The starting design is an antibody Fv modelled against the FAD-binding domain of the probable dihydroorotate dehydrogenase B electron transfer subunit from Methanocaldococcus jannaschii. Computation supplies every structure and outcome here; nothing is measured.

Target: EKPVICRIKEIIEESPTVKTFVVDKDFDFKPGQFAMLWLPGVDEKPFGFSSKNSFSVARVGEFTKKMHELKEGDIIGVRGPYGTYFEP

Starting design: VH: QVQLVQSGAEVKKPGSSVKVSCKASGGSISNQLISWVRQAPGQGLEWMGWILPIPGHTNYAQKFQGRVIITADESSNTAYMELNSLKSEDTAVYYCAKMDNGNSGSLTPLLTFYLDIWGQGTMVTVSS VL: DIVLTQTPLSLPVSLGDQASISCRSSQSLLYSDGNYNLHWYLQKPGQSPKLLIYKASNRFSGVPDRFSGSGSGTDFTLKISRVEAEDLGVYFCSQSLVDFLFTFGAGTKLELK

A model of the two together, with the target as the first chain:
Amino acid sequence: EKPVICRIKEIIEESPTVKTFVVDKDFDFKPGQFAMLWLPGVDEKPFGFSSKNSFSVARVGEFTKKMHELKEGDIIGVRGPYGTYFEP
Amino acid sequence: QVQLVQSGAEVKKPGSSVKVSCKASGGSISNQLISWVRQAPGQGLEWMGWILPIPGHTNYAQKFQGRVIITADESSNTAYMELNSLKSEDTAVYYCAKMDNGNSGSLTPLLTFYLDIWGQGTMVTVSS
Amino acid sequence: DIVLTQTPLSLPVSLGDQASISCRSSQSLLYSDGNYNLHWYLQKPGQSPKLLIYKASNRFSGVPDRFSGSGSGTDFTLKISRVEAEDLGVYFCSQSLVDFLFTFGAGTKLELK
């Protein structure tokens, strides 16, 4: 299964250490679900949705530091939503 | 009730490999992150890695990179952990555990993950 | 890697005592305002670990209210108001802040005097 290829439309600097990345595609999700964000050639990590087309990323490690180097117009992959958990 | 049930105890010789299974019941693992954690006798917990079963994406702890292979089989609803080139210090109980972020009722974009459901553990003994 | 240092490593108690267990992180575990990436587990003798407290202070479903978590920044505490026999075992703190990679504290063994 392949990620959905998205272009970054807008980057919002929420704080010195948190950025929100707005992409050009919408995703349906439920509260508690997450997406896998793929940086081509780097890795893929889980992040929550901040809206149907945006993700907030705190710069806390090597992957998230690379996320913070992205610019508007750059490409990322998105898989999801995930977190349709086990239910009784 | 969601449960994770692991394969039985194993005795292995140094230099061999072991593959432990973790079967889910009461729900699908396909959309969940699954971690593997081990505990040597009398010792603490040591995280090994996690997998997202579809499409099989993994992240491993640096200590185990190159020796551990975590996989999943959607059709059997089972995750697997294979540890290669076994040494006596790999003697431990191996656990699988489901990762969760605990926010079913609100939008929380900056997630934390913890291990909310654990398998019963699989004892792997490596002896010559 | 983020190092979690638990103290004490062994905590002898009598039933009915209050107990307090510390977890200190090598760096701040604040992830967002009011959210800390610090979780507590109890492993009873012969059992798998079970989640007790998530995000520093939230009791997981089914956890008695005699358990409470607190702390901020780098310093976190788990308290038990009245120790019962079922509370004996090893307590671990954990985090997964940096790139979703987990680490655990070494554990605190709560045991009878």
């Amino acid at each position: 299964e392949k990620p959905v290829i998205c272009r970054i439309k807008e980057i919002i600097e929420e704080s010195p250490t948190v950025k929100t990345f707005v992409v050009d595609k919408d995703f349906d999700f439920k509260p508690g679900q997450f997406a896998m964000l793929w940086l081509p050639g780097v890795d893929e990590k889980p992040f929550g949705f901040s809206s149907k087309n945006s993700f907030s990323v705190a710069r806390v490690g090597e992957f998230t530091k690379k996320m913070h180097e992205l610019k508007e117009g750059d490409i990322i992959g998105v898989r999801g939503p995930y977190g349709t958990y086990f239910e009784p | 009730q969601v449960q994770l049930v692991q394969s039985g105890a194993e005795v292995k010789k140094p230099g061999s490999s072991v593959k432990v299974s973790c079967k889910a019941s009461g729900g699908s693992i396909s959309n969940q992150l699954i971690s593997w954690v081990r505990q040597a006798p009398g010792q603490g917990l040591e995280w090994m890695g996690w997998i997202l079963p579809i499409p099989g994406h993994t992240n491993y702890a640096q200590k185990f990179q190159g020796r551990v292979i975590i996989t999943a089989d959607e059709s059997s609803n089972t995750a697997y952990m294979e540890l290669n080139s076994l040494k006596s210090e790999d003697t431990a109980v191996y656990y699988c555990a489901k990762m969760d972020n605990g926010n079913s009722g609100s939008l929380t974009p900056l997630l934390t993950f913890y291990l909310d459901i654990w398998g019963q553990g699989t004892m792997v003994t490596v002896s010559s | 890697d983020i190092v979690l240092t638990q103290t004490p490593l062994s905590l002898p108690v009598s039933l009915g005592d209050q107990a307090s267990i510390s977890c200190r992180s090598s760096q701040s575990l604040l992830y967002s305002d009011g959210n800390y990436n610090l979780h507590w587990y109890l492993q009873k003798p012969g059992q798998s670990p079970k989640l007790l407290i998530y995000k520093a202070s939230n009791r997981f479903s089914g956890v008695p209210d005699r358990f409470s978590g607190s702390g901020s920044g780098t310093d976190f505490t788990l308290k038990i108001s009245r120790v019962e026999a079922e509370d004996l075992g090893v307590y671990f703190c954990s985090q997964s802040l940096v790139d979703f990679l987990f680490t655990f504290g070494a554990g605190t063994k709560l045991e009878l005097k």

Numbering runs sequentially along each chain. Antibody residues are marked heavy or light, and all others are the target's.

Heavy CDR-H1 and CDR-H2 lie against Phe34, Met36, Pro46 and Tyr82, with heavy His57 beside the acidic Asp43 and Glu44. CDR-H3 reaches toward Val18, Gly48 and Ser56, while light CDR-L3 meets Lys45 and the start of a helix at Glu62. Each variant is built on, and compared with, the best design so far, called the template.

## Variant 1

Do the predictions make heavy His57Glu, Asn103Lys and Ser104Ala with light Phe100Tyr worth synthesizing for tighter binding?

Result: No, predicted binding is worse. Heavy His57 hydrogen-bonds to Asp43 and the Glu44 backbone, whereas glutamate brings negative charge close to both acids. Light Tyr100 trades Phe47 packing for a hydrogen bond to the Pro46 backbone, and heavy Lys103 and Ala104 find no lasting partner. Repulsion is a plausible cause, though no replacement is isolated.

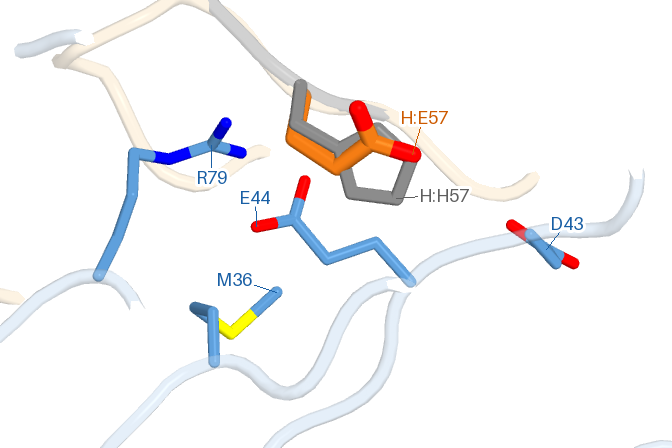
Heavy His57Glu near Asp43 and Glu44, with the old side chain gray, the new one orange and target residues blue. In every panel, a dashed line is a polar contact in that particular model; a bond that most other predictions lack is treated as absent in the text.

## Variant 2

Does heavy Leu110Tyr weaken predicted binding?

Result: No, it is about unchanged. In CDR-H3, the leucine rests against Val18, Ser56 and Val57, and tyrosine keeps the first two. The site seems to accept a ring without rewarding it on this template.

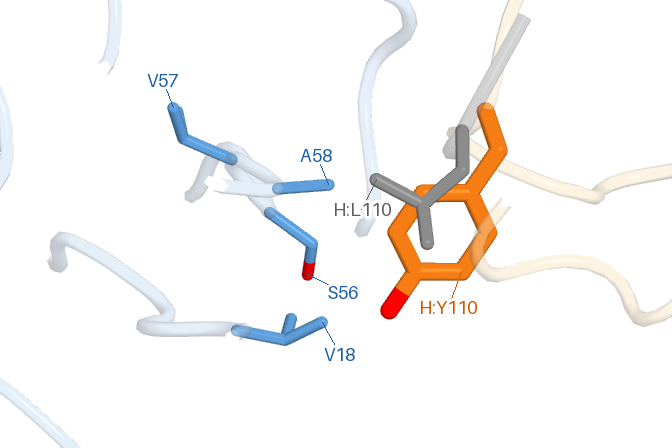
Heavy Leu110Tyr with Val18, Ser56 and Val57.

## Variant 3

Up, down or flat: predicted binding after heavy Ile54Ala and Ser104Ala with light Leu30Val and Ser32Val?

Result: Up, and all four enter the template. Heavy Ala104 settles against Tyr85, where serine had no stable contact. Heavy position 54 loses its backbone hydrogen bond to Tyr82, but its neighbours gain packing: heavy Leu52 on Phe34, heavy Pro55 on Tyr82 and heavy His57 on Met36. Neither light valine holds a contact. A snugger CDR-H2 may explain the gain, but credit cannot be divided.

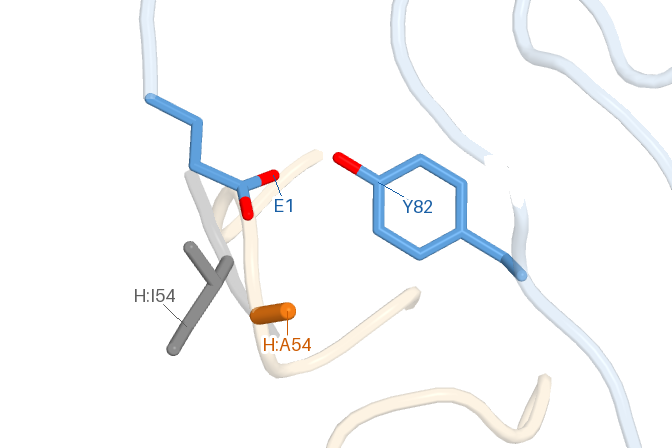
Heavy Ile54Ala with Glu1 and Tyr82.

## Variant 4

Is the variant with heavy Leu33Asp, Leu52Asn, Pro55Val and Leu110Phe predicted to be the better binder?

Result: No, it is predicted far worse. No reliable pose emerges, so the new contacts are unknown. In the template, heavy Leu33 and Leu52 cover Phe34 and its hydrophobic neighbours, heavy Pro55 meets Arg79 and Tyr82, and heavy Leu110 lies by Val18. Putting polar groups on the Phe34 patch is a likely cost, though any of the four could contribute.

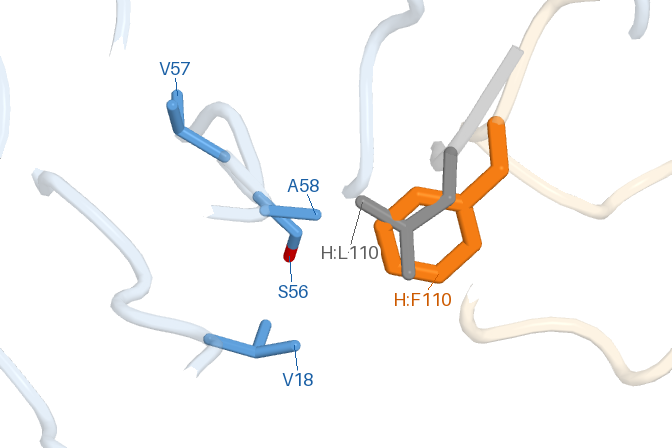
Heavy Leu110Phe with Val18, Ser56 and Val57.

## Variant 5

Is heavy Asp100Asn worth making for an expected gain in affinity?

Result: Probably not; predicted binding looks unchanged. This CDR-H3 aspartate only grazes Thr84, and asparagine only grazes Phe86. With so little contact, the charge appears to matter little.

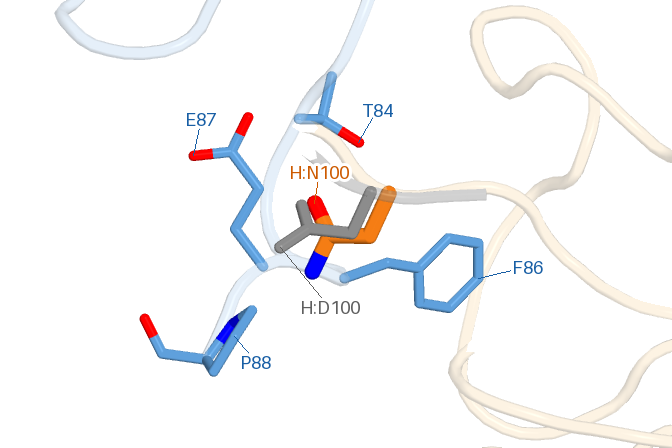
Heavy Asp100Asn with Thr84 and Phe86.

## Variant 6

Is light Asp99Ser expected to give a weaker binder?

Result: Yes, weaker in the model. Light Asp99 bonds through its backbone to Lys45, lies against Phe63 and hydrogen-bonds to the Phe63 backbone. Serine keeps none of this, and CDR-H3 also loses contacts with Val18, Gly48 and Ser56. A carboxylate suits the exposed backbone NH groups at the start of a helix, which the short, neutral serine may fail to reach.

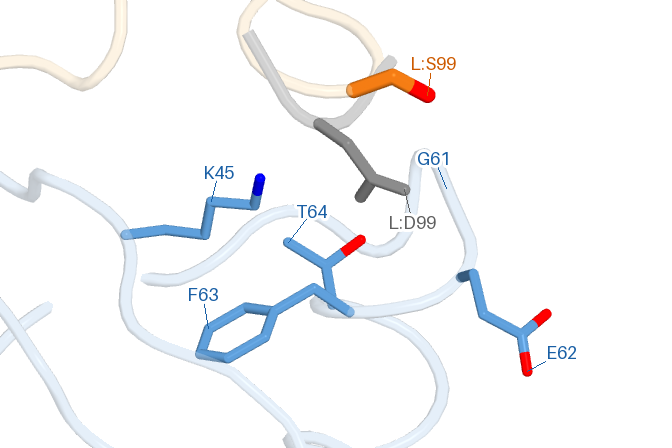
Light Asp99Ser with Lys45, Glu62 and Phe63.

## Variant 7

Does modelled binding rise, fall or hold after heavy Leu111Arg?

Result: It falls. The CDR-H3 leucine nestles against Phe34, Phe47 and Gly48, while arginine retains only Phe47. Heavy Pro109 loses its backbone bond to Gly48, and heavy Leu110 leaves Val18 and Ser56, despite small gains elsewhere. A long, charged side chain probably fits this nonpolar spot poorly and unsettles the loop.

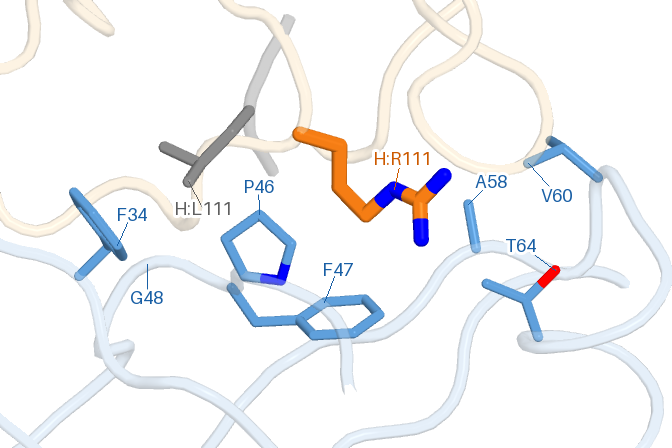
Heavy Leu111Arg with Phe34, Phe47 and Gly48.

## Variant 8

Is heavy Leu52Trp predicted to bind better than the template?

Result: No, predicted binding is far worse. Tryptophan keeps the leucine's contacts with Met36 and Tyr82 but loses Phe34. In adjacent CDR-H1, heavy Asn31 parts from Tyr82 and Gly83, and heavy Leu33 from Pro46. Hydrophobicity alone seems insufficient: the bulky ring may lever the neighbouring loop away.

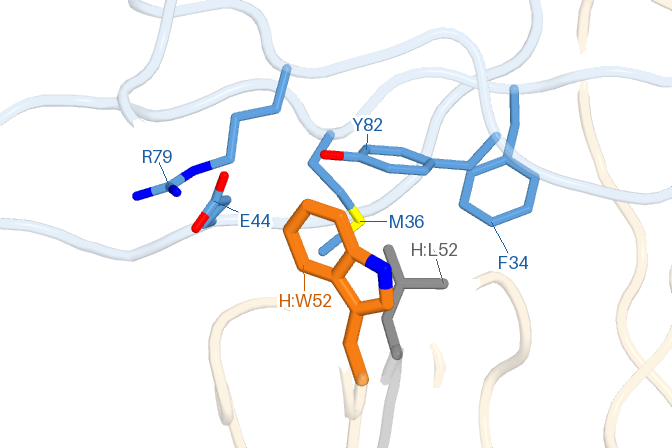
Heavy Leu52Trp with Phe34, Met36 and Tyr82.

## Variant 9

Would the predictions justify synthesizing light Asp99Glu for tighter binding?

Result: Probably not; computed binding is about the same. Glutamate gives up the backbone bond to Lys45 but hydrogen-bonds to the backbone of Glu62, Phe63 and Thr64. Light Phe100 meanwhile loses Lys45 and Phe47. Set beside the serine result, this suggests that the helix start favors a carboxylate of either length.

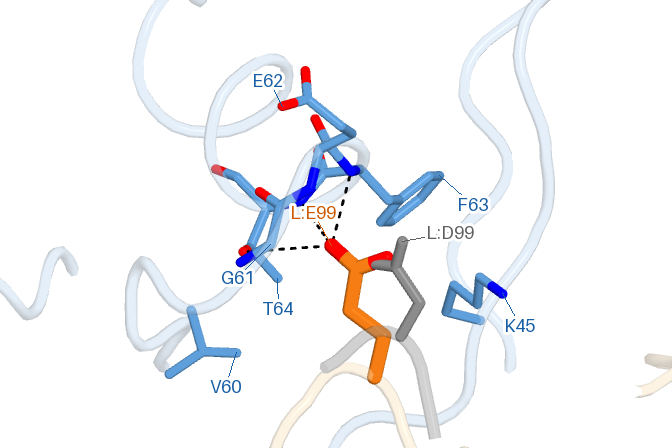
Light Asp99Glu with Glu62, Phe63 and Thr64.

## Variant 10

Do heavy Leu52His, Ala104Ile and Leu107Val with light Phe100Ser weaken predicted binding?

Result: Yes, it is predicted far weaker, and the pose shifts. Heavy His52 gains a hydrogen bond to Arg79 but loses Phe34. Heavy Ile104 moves from Tyr85 to Phe86, heavy Val107 loses Phe29, and light Ser100 keeps Pro46 without Lys45 or Phe47. Thinner hydrophobic packing may be responsible. Blame cannot be assigned, although this is the third large drop to include replacing heavy Leu52.

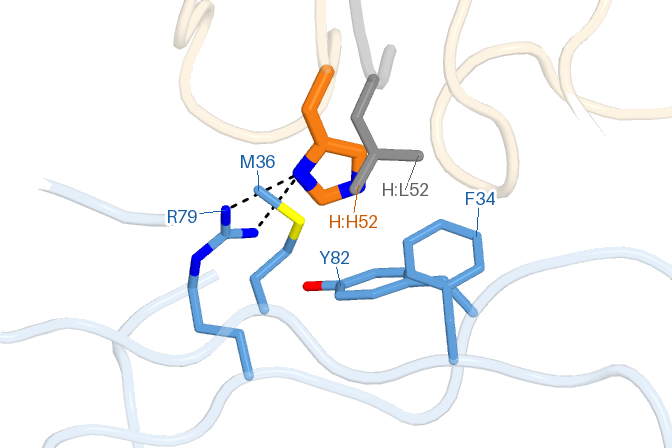
Heavy Leu52His with Phe34, Met36, Arg79 and Tyr82.

## Variant 11

Up, down or flat: computed binding after heavy Pro109Phe?

Result: Flat. Phenylalanine lies against Ser50 and Ser56, as proline does. The backbone hydrogen bond to Gly48 disappears, as does the contact of heavy Leu110 with Val18. The larger ring may compensate, or those contacts may be dispensable.

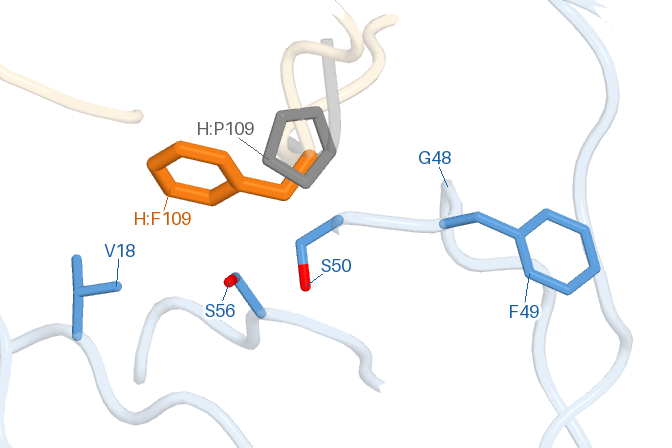
Heavy Pro109Phe with Gly48, Ser50 and Ser56.

## Variant 12

Is heavy Gly105Asn the better binder by prediction?

Result: No, it is predicted comparable. This CDR-H3 glycine forms a backbone hydrogen bond with Pro31, while asparagine leans on Phe86 instead. The exchange appears roughly even.

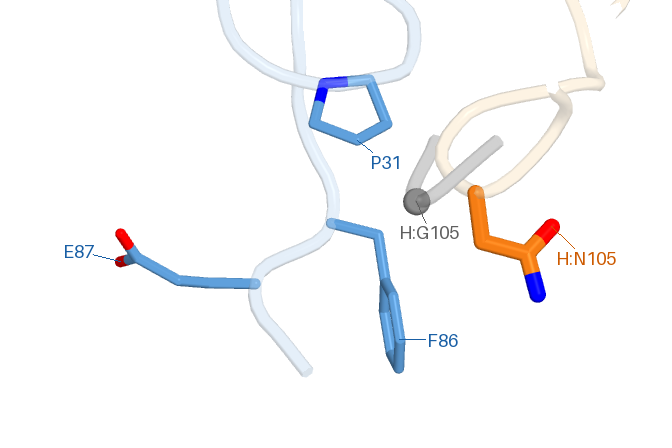
Heavy Gly105Asn with Pro31 and Phe86.

## Variant 13

Is heavy His57Lys worth synthesizing for a predicted gain in binding?

Result: Yes, it is predicted to bind better and becomes the template. Lysine preserves the packing on Met36 and Glu44, and exchanges a hydrogen bond to the Glu44 backbone for a salt bridge with Asp43. Heavy Leu33 loses Pro46. Complementary charge probably explains the gain, consistent with the drop in the variant carrying glutamate here.

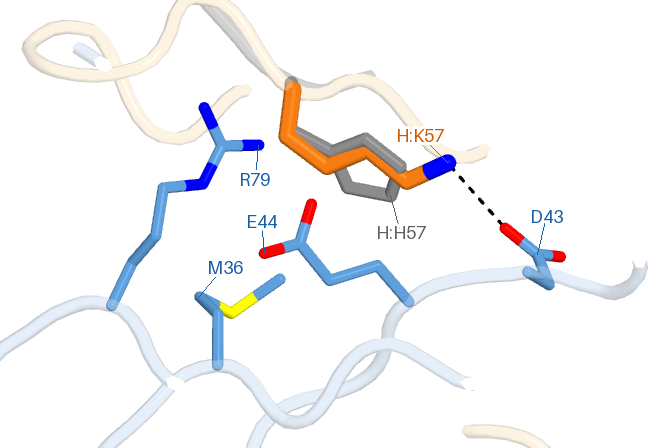
Heavy His57Lys with Met36, Asp43 and Glu44.

## Variant 14

Does heavy Gly105Ile make a weaker binder in the model?

Result: Yes, predicted binding is weaker. In this template the glycine just brushes Pro31 and Phe86. Isoleucine presses against Pro31, and some contacts form elsewhere, but heavy Pro109 loses Gly48 and Ser50, and heavy Leu110 loses Val18. Since asparagine was tolerated earlier, the trouble may be isoleucine's branching near the backbone, which could reshape CDR-H3.

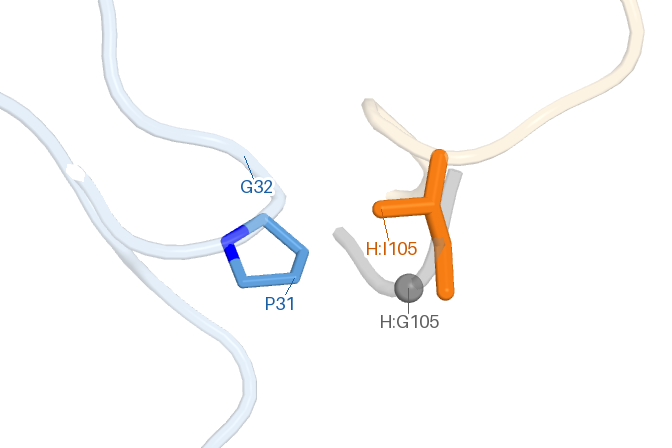
Heavy Gly105Ile with Pro31 and Gly32, the old binder overlaid on the new pose.

## Variant 15

Does predicted binding rise, fall or hold after heavy Leu110Tyr on the current template?

Result: It rises, and the replacement is kept. As in variant 2, tyrosine retains Val18 and Ser56 and loses Val57, so its own contacts do not explain the different outcome. This time heavy Ala54 gains Tyr82, heavy Leu111 gains Pro46 and light Val32 gains Val18, while hydrogen bonds from heavy Asn59 and Asn101 are lost. The benefit seems to depend on the surrounding sequence.

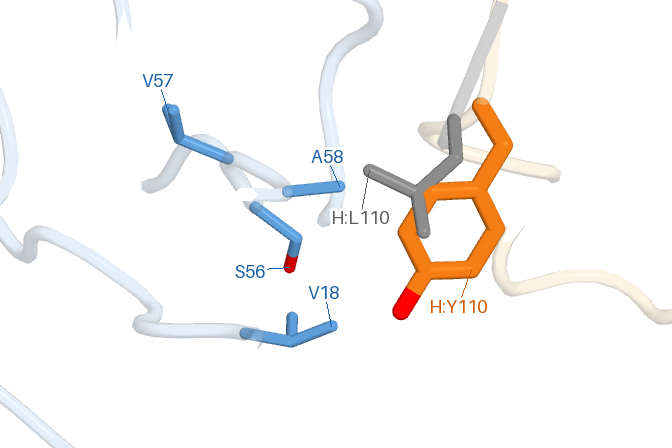
Heavy Leu110Tyr with Val18, Ser56 and Val57.

## The final design

Variant 15 is the best overall, with a confidently modelled interface and far better predicted binding than the start. It carries heavy Ile54Ala, His57Lys, Ser104Ala and Leu110Tyr, plus light Leu30Val and Ser32Val.

Final design: VH: QVQLVQSGAEVKKPGSSVKVSCKASGGSISNQLISWVRQAPGQGLEWMGWILPAPGKTNYAQKFQGRVIITADESSNTAYMELNSLKSEDTAVYYCAKMDNGNAGSLTPYLTFYLDIWGQGTMVTVSS VL: DIVLTQTPLSLPVSLGDQASISCRSSQSLVYVDGNYNLHWYLQKPGQSPKLLIYKASNRFSGVPDRFSGSGSGTDFTLKISRVEAEDLGVYFCSQSLVDFLFTFGAGTKLELK

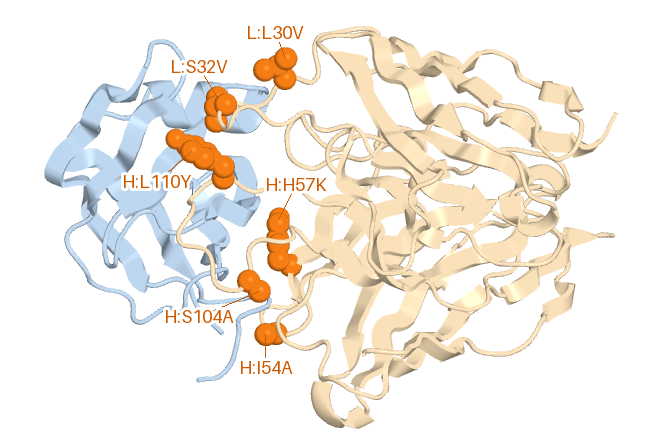
The whole final complex, with the target pale blue, the binder pale orange and side chains that differ from the start as orange spheres.

## What this target wants

The predictions favor nonpolar cover over Phe34, Met36, Pro46 and Tyr82, supplied by heavy Leu33, Trp50, Leu52, Leu111 and Phe113, with light Phe100 alongside. Leucine fares best of the residues tried at heavy 52 and 111. Around that core, they favor lysine at heavy 57 facing Asp43, and aspartate or glutamate at light 99 facing the helix backbone.

Tyrosine at heavy 110 helps in the later template. The alanines at heavy 54 and 104 and the valines at light 30 and 32 are supported only as a group. Heavy 100 and 109 tolerate the replacements tried.

The predictions argue against tryptophan at heavy 52, arginine at heavy 111, isoleucine at heavy 105 and serine at light 99. More tentatively, since the evidence comes from combined replacements, they discourage polar residues on the Phe34 patch and negative charge beside Asp43 and Glu44.